The target was tryptophanyl-tRNA synthetase from Aquisphaera giovannonii.

Target sequence: MRRLNVILLPTLLLTCSMRQAPASAGQEAKATTSPLKFETYTDVKEEFRWRLRSNNGQVIAVSGQGYKDKRDRANAIERIKKDARTLKFEQYDDAKGEIRWRLKSSNGQVIATSGQGYKDKRDCENAIEFIRTGAHGAKVEESRSAEKPEAPAVGRG

Starting minibinder sequence: NSEEERKRERKRLIKEAKETEKEIKKIAGEESPKLKFSEQAQIDDFFTGALTPEQMLEIINNMPNASPELKEKMREYVELMKKLLQ

Folding the sequences together gives this model.
Amino acid sequence: MRRLNVILLPTLLLTCSMRQAPASAGQEAKATTSPLKFETYTDVKEEFRWRLRSNNGQVIAVSGQGYKDKRDRANAIERIKKDARTLKFEQYDDAKGEIRWRLKSSNGQVIATSGQGYKDKRDCENAIEFIRTGAHGAKVEESRSAEKPEAPAVGRG
Amino acid sequence: NSEEERKRERKRLIKEAKETEKEIKKIAGEESPKLKFSEQAQIDDFFTGALTPEQMLEIINNMPNASPELKEKMREYVELMKKLLQ
């Protein structure tokens, strides 16, 4: 019996993994920067919130609930930064058939959800992976008072 | 003056929105056995602050297993959010 499956799988993986990112020019920048940023704000209900914005301007994650105390918000952000690689992102189809995700704590509280629905499951998974790799180094900055939700596509539905 | 009236009305709307949110969560918890997982997850999304009022209405319209009572309360919340976003 030949081990043909083992040989074919490693060769395909090797070619894909070599194309991630050039290490030389970005090495110093990646040590001090992240493509993600946590923005804190107060919502229209006067509850403390955060959103996670990528460097392309998209909001990829939001706090799952409002916090009554800024410390609790800060603790939630630090937990995500520390544990992003091991947190369990639950994906689901919303009522429109778009893919969304959420993070729940062990006590069932929703810590975070996707900032948008995705029409393509691959894009949802890429956003999750982006969080897993980028959250640890993300800065936390106070927003200039964005009380309103930031929907990228006003008028959908 | 009318600015002070608007501030007082806004505080009333915030209190009412928070009370309505608690009521929705209570009803949804009581109806939990008949709600699909996707419907329960969408109720959680309802309160994230990430949805526009239009998106909230779309959730309500696509919850076939939710009772009329639950849907009516969710619509009340949408109206409060519309007023707060003005």
């Amino acid at each position: 019996m030949r081990r043909l499956n083992v040989i074919l799988l490693p060769t395909l993986l090797l070619t894909c993994s070599m194309r991630q990112a050039p290490a030389s020019a970005g090495q110093e920048a990646k040590a001090t920067t992240s493509p993600l940023k946590f923005e804190t704000y107060t919502d229209v209900k006067e509850e403390f919130r955060w959103r996670l914005r990528s460097n392309n301007g998209q909001v990829i994650a939001v706090s799952g609930q409002g916090y009554k105390d800024k410390r609790d918000r800060a603790n939630a952000i630090e937990r995500i930064k520390k544990d992003a690689r091991t947190l369990k992102f639950e994906q689901y189809d919303d009522a429109k058939g778009e893919i969304r995700w959420r993070l729940k704590s062990s006590n069932g509280q929703v810590i975070a959800t996707s900032g948008q629905g995705y029409k393509d499951k691959r894009d949802c998974e890429n956003a999750i992976e982006f969080i897993r790799t980028g959250a640890h180094g993300a800065k936390v900055e106070e927003s200039r008072s964005a009380e309103k939700p930031e929907a990228p596509a006003v008028g959908r539905g | 003056n009318s600015e002070e009236e608007r501030k007082r009305e806004r505080k009333r709307l915030i209190k009412e929105a928070k009370e309505t949110e608690k009521e929705i969560k209570k009803i949804a918890g009581e109806e939990s056995p008949k709600l699909k997982f996707s419907e329960q997850a969408q109720i959680d999304d309802f309160f994230t602050g990430a949805l526009t009022p239009e998106q909230m209405l779309e959730i309500i319209n696509n919850m076939p297993n939710a009772s009329p009572e639950l849907k009516e309360k969710m619509r009340e919340y949408v109206e409060l959010m519309k007023k707060l976003l003005q």

All structures and outcomes here were computed predictions, not measurements.

## Lys18Asp+Glu58Asp

In the starting design, Lys18 on helix 1 lay against the target's Lys45 and Glu47 and hydrogen-bonded to the Lys45 backbone. Glu58, on helix 3, formed a salt bridge with the target's Lys96. Changing both to aspartate gave a variant that ranked lower, and the parent was kept. The binder could not be placed reliably, so no new contacts could be read. Aspartate at 18 may have been too short and repelled by Glu47, but either substitution could have been responsible.

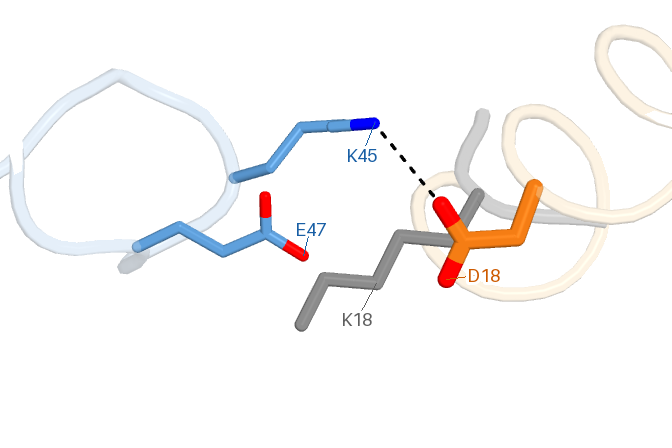
Lys18Asp near the target's Lys45 and Glu47, with the old side chain in gray, the new one in orange and target residues in blue. These views use one predicted model apiece and draw its polar contacts as dashes; the description keeps to bonds found in a majority of the models.

## Asp44Gln

Asp44, on helix 2, made a salt bridge with the target's Arg102 and rested against Val110. The glutamine variant ranked about level with the parent and was not adopted. It kept the Val110 contact and lost the salt bridge, while the binder's Glu58 gained packing against the target's Lys96. The charge pair with Arg102 appeared dispensable.

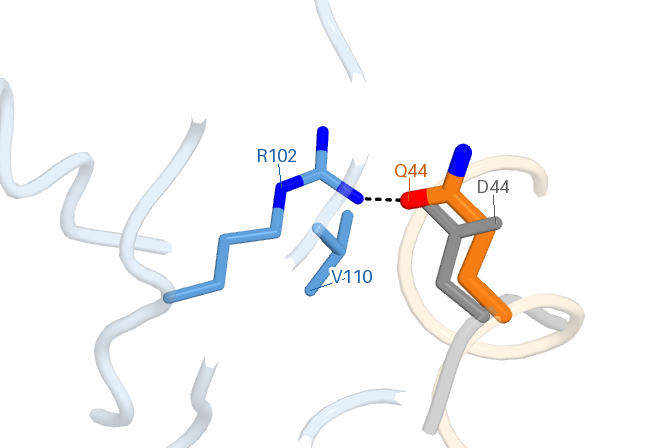
Asp44Gln with the target's Arg102 and Val110.

## Glu21Val+Leu84Lys

Glu21, on helix 1, paired with the target's Lys45, though it also sat near the like-charged Glu47. Leu84, on helix 4, packed against the target's Val44. This variant ranked far lower and was dropped. Its position on the target was too uncertain to interpret. Removing a salt bridge and putting a charge at a hydrophobic contact were both plausible causes.

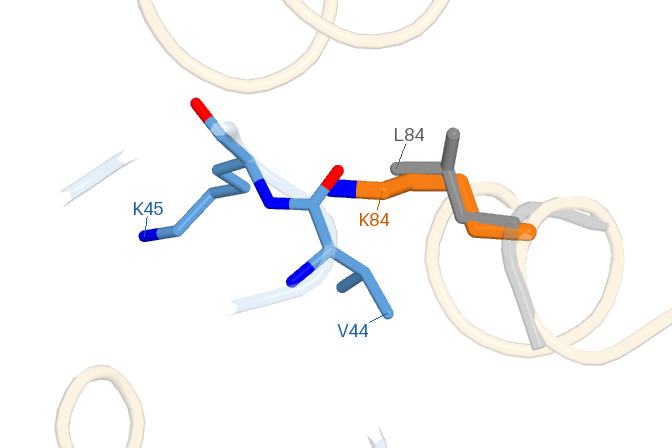
Leu84Lys by the target's Val44 and Lys45, with the variant superimposed on the parent's pose.

## Asp45Met+Gly49Asp

The binder's Asp45, on helix 2, hydrogen-bonded to the target's Tyr92 and formed a salt bridge with Arg100. Gly49, in the following loop, only grazed the target's Tyr41, Arg49 and Pro149. The double substitution ranked higher and became the parent.

Met45 traded the polar contacts for packing against Arg100. Asp49 hydrogen-bonded to Tyr41 and lay against Arg49, despite the target's negatively charged Asp43 nearby. The binder's Phe37 also picked up the target's Glu90. Giving the loop a side chain that reached the target may have helped, but the two effects could not be separated.

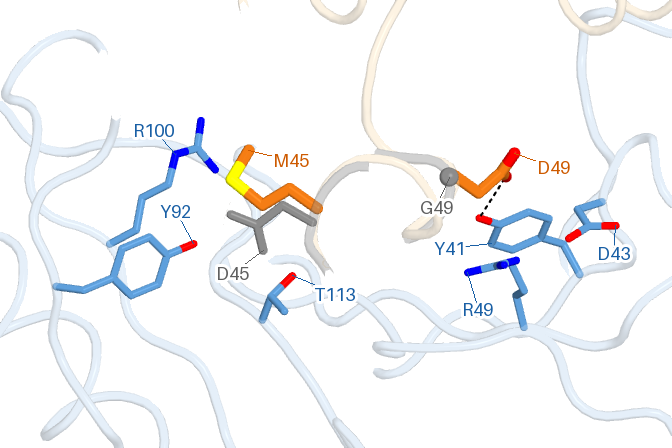
Asp45Met+Gly49Asp among the target's Tyr41, Asp43, Arg49, Tyr92, Arg100 and Thr113.

## Ala17Gly+Glu58Met

Ala17, on helix 1, touched the target's Lys45, while Glu58 by now had only marginal contact with the target's Lys96. The variant ranked lower, leaving the parent in place. Met58 packed on Lys96, but Gly17 had no consistent contact. Glycine removes a methyl group and tends to destabilize helices, which may have outweighed the new packing, although a cost from Met58 could not be excluded.

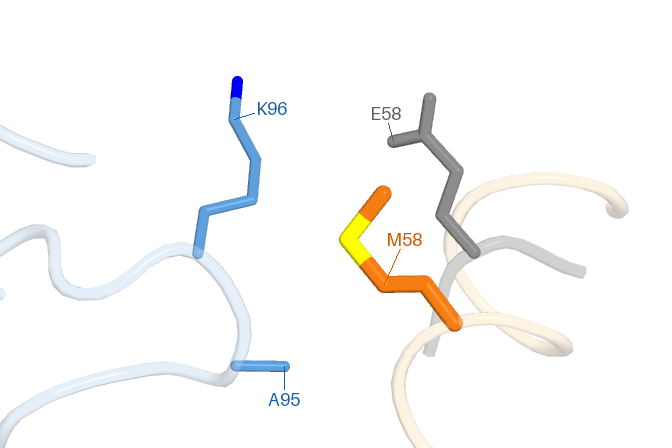
Glu58Met beside the target's Ala95 and Lys96.

## Phe47Tyr

Phe47, at the end of helix 2, hydrogen-bonded through its backbone to the target's Arg49. Tyrosine left the ranking essentially unchanged, and the parent stayed. The bond persisted, as expected for a main-chain contact, and the added hydroxyl found no partner on the target. The binder's Phe37 lost touch with the target's Glu90 at no evident cost.

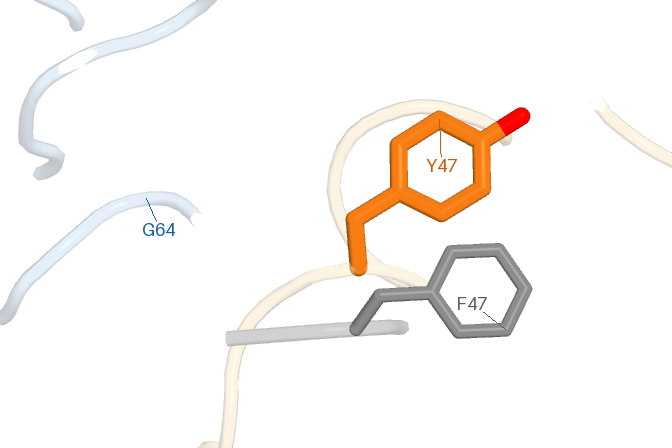
Phe47Tyr near the target's Gly64.

## Ile14Arg

Ile14, on helix 1, packed against the target's Lys45 and Glu46. With arginine there, the design ranked lower and was set aside. Arg14 kept both contacts, reached the target's Val44 and added a salt bridge to Glu46, so the contacts did not explain the drop. Possibly a compact hydrophobic side chain suited the site better than a flexible, charged one.

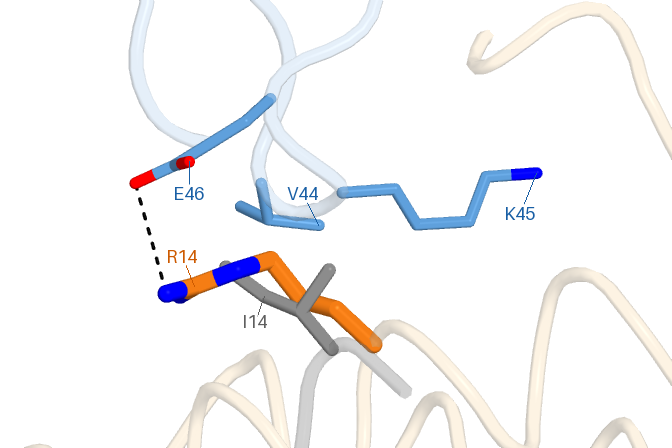
Ile14Arg against the target's Val44, Lys45 and Glu46.

## Met45His+Met81Leu

The binder's Met45 lay against the target's Arg100, and Met81, on helix 4, against the target's Lys45. Together the substitutions ranked higher, and both were carried forward. His45 kept the packing on Arg100 and added a hydrogen bond to it, while Leu81 preserved the Lys45 contact. The imidazole's combination of a flat surface and polar nitrogens may have suited arginine, but the less flexible leucine could also have contributed.

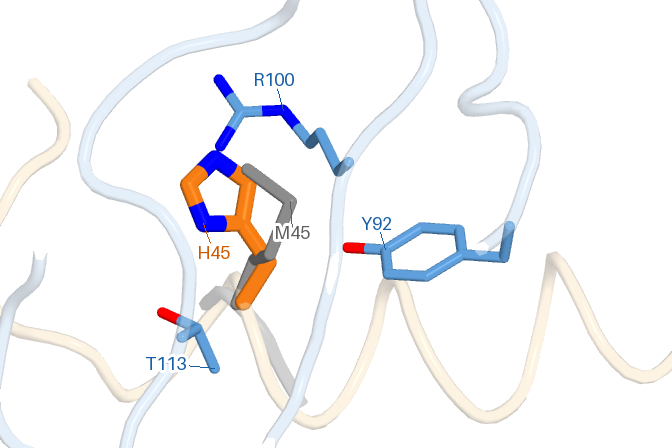
Met45His with the target's Tyr92, Arg100 and Thr113.

## Gln42Leu

Gln42, on helix 2, packed against the target's Asp94. Leucine ranked lower and was not retained. It still touched Asp94, but the binder shifted on the target, and its Glu58 regained the salt bridge to the target's Lys96. A purely hydrophobic side chain was probably a poorer neighbor for a carboxylate than glutamine's amide.

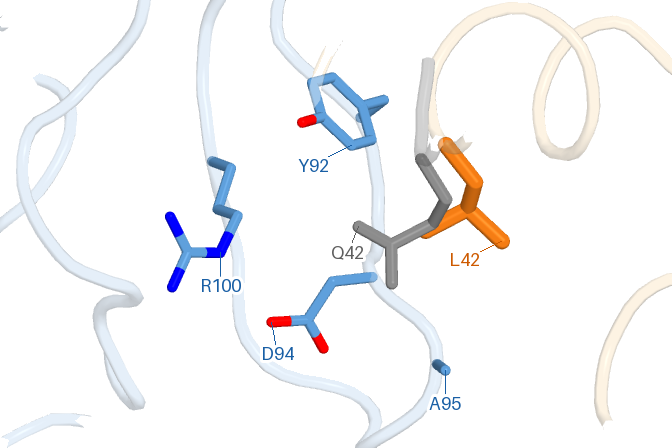
Gln42Leu near the target's Tyr92, Asp94, Ala95 and Arg100.

## Gln42His

The same glutamine, lying against the target's Asp94, was next changed to histidine. This variant ranked far lower, so Gln42 remained. His42 touched both Asp94 and Ala95 of the target, which offered no clear explanation. Polarity alone was evidently insufficient, and glutamine's slim, flexible shape may have mattered too.

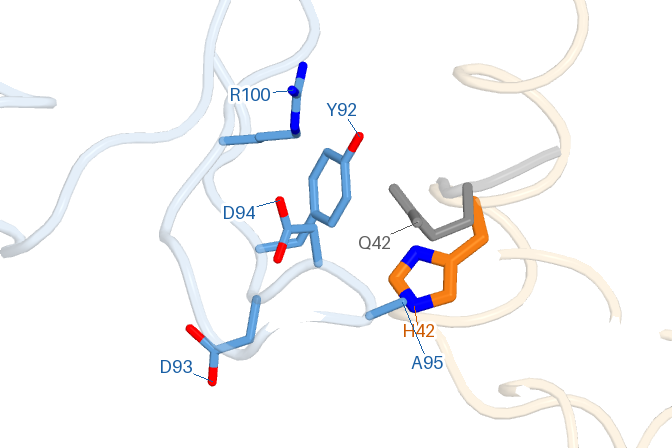
Gln42His with the target's Tyr92, Asp93, Asp94, Ala95 and Arg100.

## Leu81Val

Leu81 packed from helix 4 onto the target's Lys45. Shortening it to valine ranked far lower, and the leucine was kept. Val81 no longer made steady contact with the target. Methionine and leucine had both reached the lysine, which suggested that the position needed a longer hydrophobic side chain. Valine's weaker preference for helices may have added to the cost.

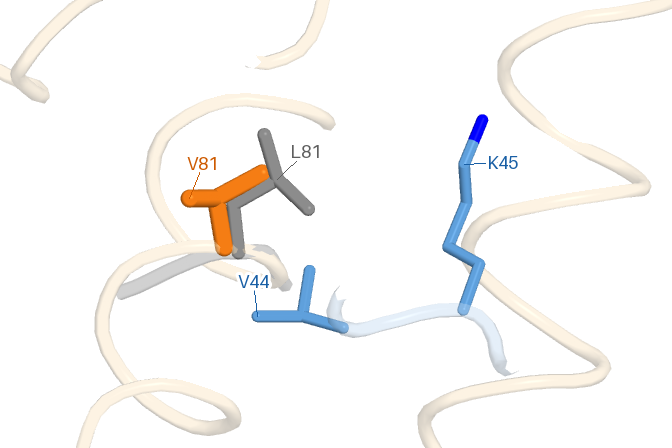
Leu81Val facing the target's Val44 and Lys45.

## Thr48Ser

Thr48, in the loop after helix 2, packed against the target's Val62 and Thr113 and hydrogen-bonded through its backbone to Arg49. The serine variant ranked higher and took over as the parent. Ser48 kept the backbone bond but gave up both packing contacts. Nothing new at this residue accounted for the gain, though removing the methyl group may have let the loop settle more comfortably against the target's strands.

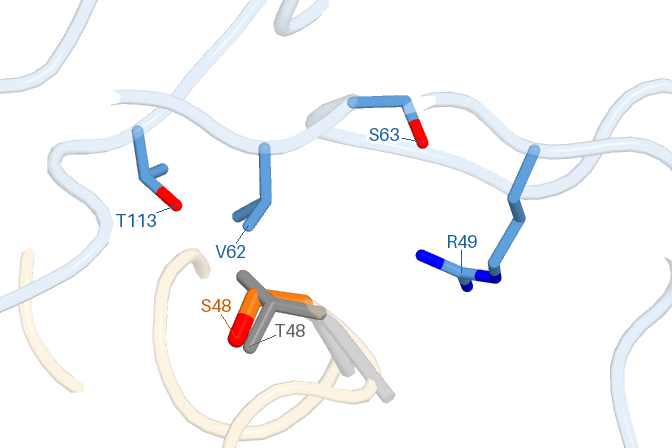
Thr48Ser by the target's Arg49, Val62, Ser63 and Thr113.

## Ala50Phe

Ala50, in the same loop, touched only the target's Val62. Phenylalanine ranked higher and was carried forward. Its ring spread across the target's Arg51, Val59, Val62 and Gly115, probably covering a largely nonpolar patch that alanine was too small to fill.

The binder also shifted. Its Ser38 came to rest on the target's Tyr92, Gln42 left Tyr92 and hydrogen-bonded to the target's Ala95 backbone, and His45 gained a hydrogen bond to the target's Thr113. The binder's Ala41 lost contact with the target's Arg102. Some of the benefit may have come from this rearrangement.

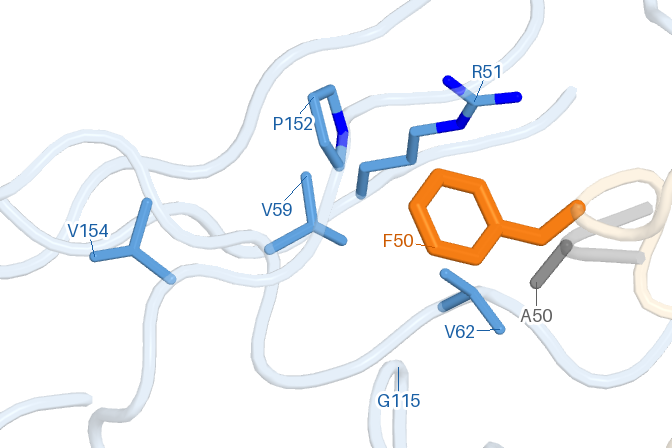
Ala50Phe among the target's Arg51, Val59, Val62, Gly115, Pro152 and Val154.

## Ile14Arg+Gln42Ile

Ile14 still lay on the target's Lys45 and Glu46, while Gln42 now packed against the target's Asp94 and Ala95 and bonded to the Ala95 backbone. This pair of substitutions ranked far lower and was discarded.

Arg14 kept the packing, again paired with Glu46 and hydrogen-bonded to the target's Val44 backbone. Ile42 touched only the target's Tyr92. The binder's Ser38 lost Tyr92, and His45 lost the target's Thr113. Since Ile14Arg had already ranked lower alone, it may have shared responsibility with the disruption along helix 2.

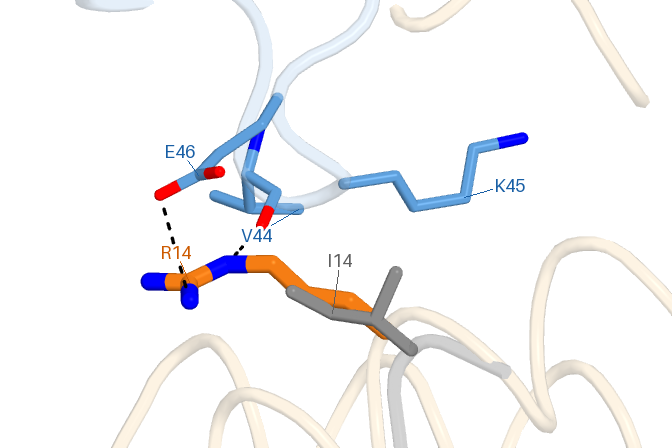
Ile14Arg alongside the target's Val44, Lys45 and Glu46.

## Arg10Met

Arg10, on helix 1, had paired with the target's Glu147 in the starting design but now only brushed the target's Val44. Methionine made no real difference to the ranking, and the parent was unchanged. Met10 formed no lasting contact, consistent with a position at the fringe of the interface.

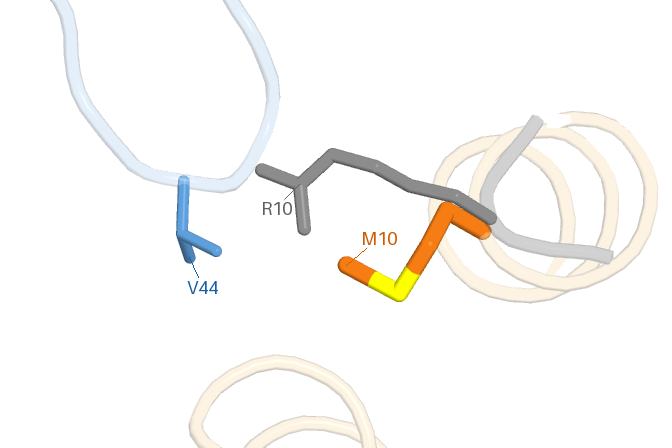
Arg10Met near the target's Val44.

## Arg10Leu+Gln42Leu

Arg10, with its faint contact to the target's Val44, and Gln42, held against the target's Asp94 and Ala95, were both changed to leucine. The result ranked far lower and was not kept.

Leu10 had no stable partner. Leu42 packed on the target's Tyr92 and Asp94 but could not make the hydrogen bond to Ala95. The binder's His45 lost the target's Thr113, while Ala41 regained the target's Arg102. The earlier single substitutions pointed to position 42 as the likelier cause, although Arg10Leu was never tested alone.

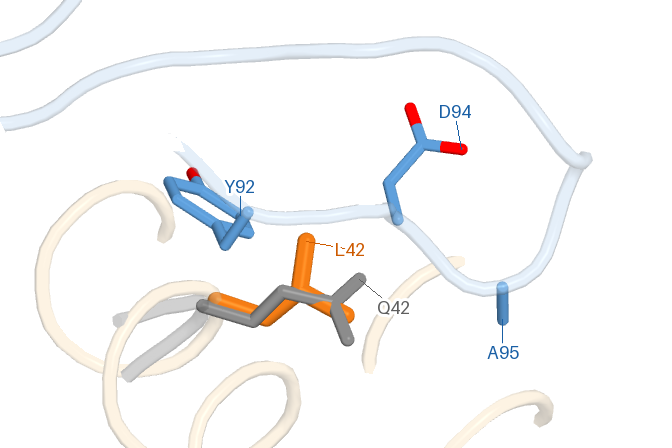
Gln42Leu with the target's Tyr92, Asp94 and Ala95.

## Phe37His+Gln42Trp

Phe37, on helix 2, packed against the target's Glu90, Tyr92 and Arg102, and Gln42 occupied its site by the target's Asp94 and Ala95. The variant ranked lower, so the parent stood.

His37 only skimmed Glu90 and Arg102. Trp42 covered Tyr92, Asp94 and Ala95 and hydrogen-bonded to the target's Asp93 backbone. The binder's Ala41 regained Arg102, but Ser38 lost Tyr92 and His45 lost the target's Thr113. Either the missing phenyl ring or the bulk of tryptophan could have unsettled helix 2.

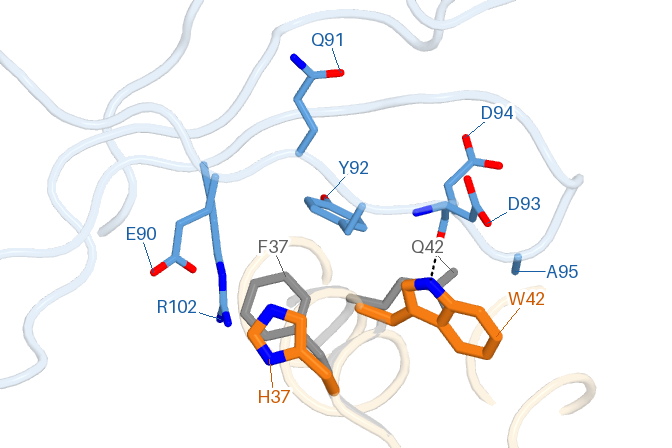
Phe37His+Gln42Trp among the target's Glu90, Gln91, Tyr92, Asp93, Asp94, Ala95 and Arg102.

## Lys18Tyr

Lys18 lay against the target's Lys45 and Glu47. Tyrosine ranked lower and was not adopted. It left both residues and touched the target's Lys68 instead, while the binder's Gln42 gained packing on the target's Tyr92 and lost its bond to the Ala95 backbone. As the earlier aspartate variant had hinted, a long, positively charged side chain probably fitted best beside Glu47.

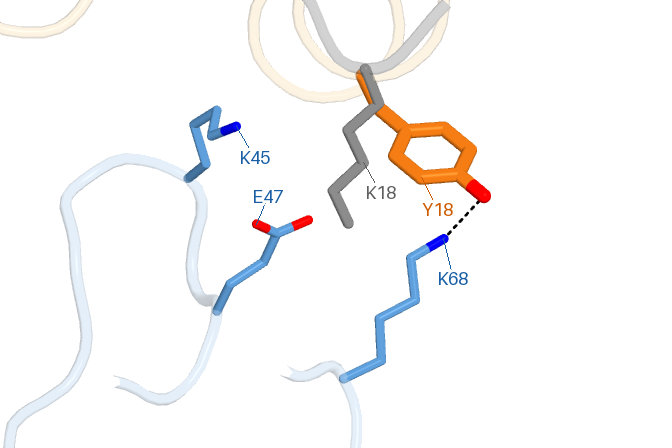
Lys18Tyr with the target's Lys45, Glu47 and Lys68.

## The final design and the target's preferences

The best design was the Ala50Phe variant, which differed from the start by Asp45His+Thr48Ser+Gly49Asp+Ala50Phe+Met81Leu. It ranked far higher than the starting design, and its interface was predicted with confidence.

Final sequence: NSEEERKRERKRLIKEAKETEKEIKKIAGEESPKLKFSEQAQIDHFFSDFLTPEQMLEIINNMPNASPELKEKMREYVELLKKLLQ

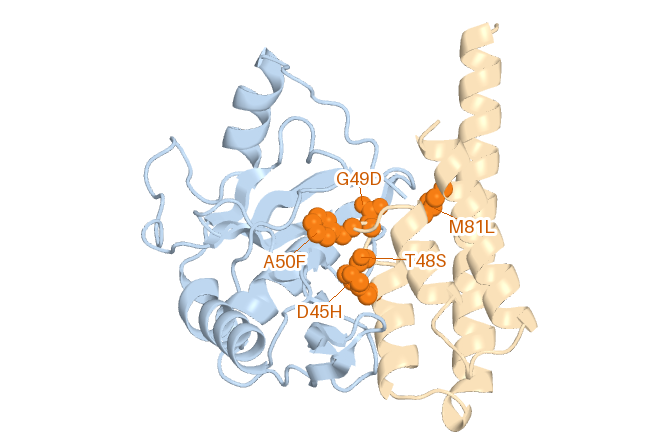
The final complex, with the target in pale blue, the binder in pale orange and the side chains that differ from the start as orange spheres.

Around the target's Val44, Lys45, Glu46 and Glu47, the predictions favored keeping the binder's Ile14 and Lys18 and a hydrophobic residue at 81 long enough to reach Lys45, such as leucine. Ala17, Glu21 and Leu84 also lined this patch, though they were only changed in pairs with other substitutions. The binder's Tyr77 hydrogen-bonded to Lys45 and was never varied.

Along helix 2, the predictions favored glutamine at 42, beside the target's Asp94 and Ala95: every variant that replaced it ranked lower. Phe37 against the target's Tyr92 and His45 between the target's Arg100 and Thr113 completed this face, though neither was tested in isolation. In the following loop, the preference was for a small serine at 48 and a large aromatic ring at 50, over the target's Val59 and Val62. Asp49, bonded to the target's Tyr41, arrived as part of a favorable pair. Positions 10, 44 and 47 each tolerated the single substitution tried.

The predictions argued against arginine at 14, tyrosine at 18, valine at 81, and hydrophobic or ring-bearing side chains at 42. Extra salt bridges did not by themselves improve predicted binding, and the fit of each side chain to its own patch appeared to matter more.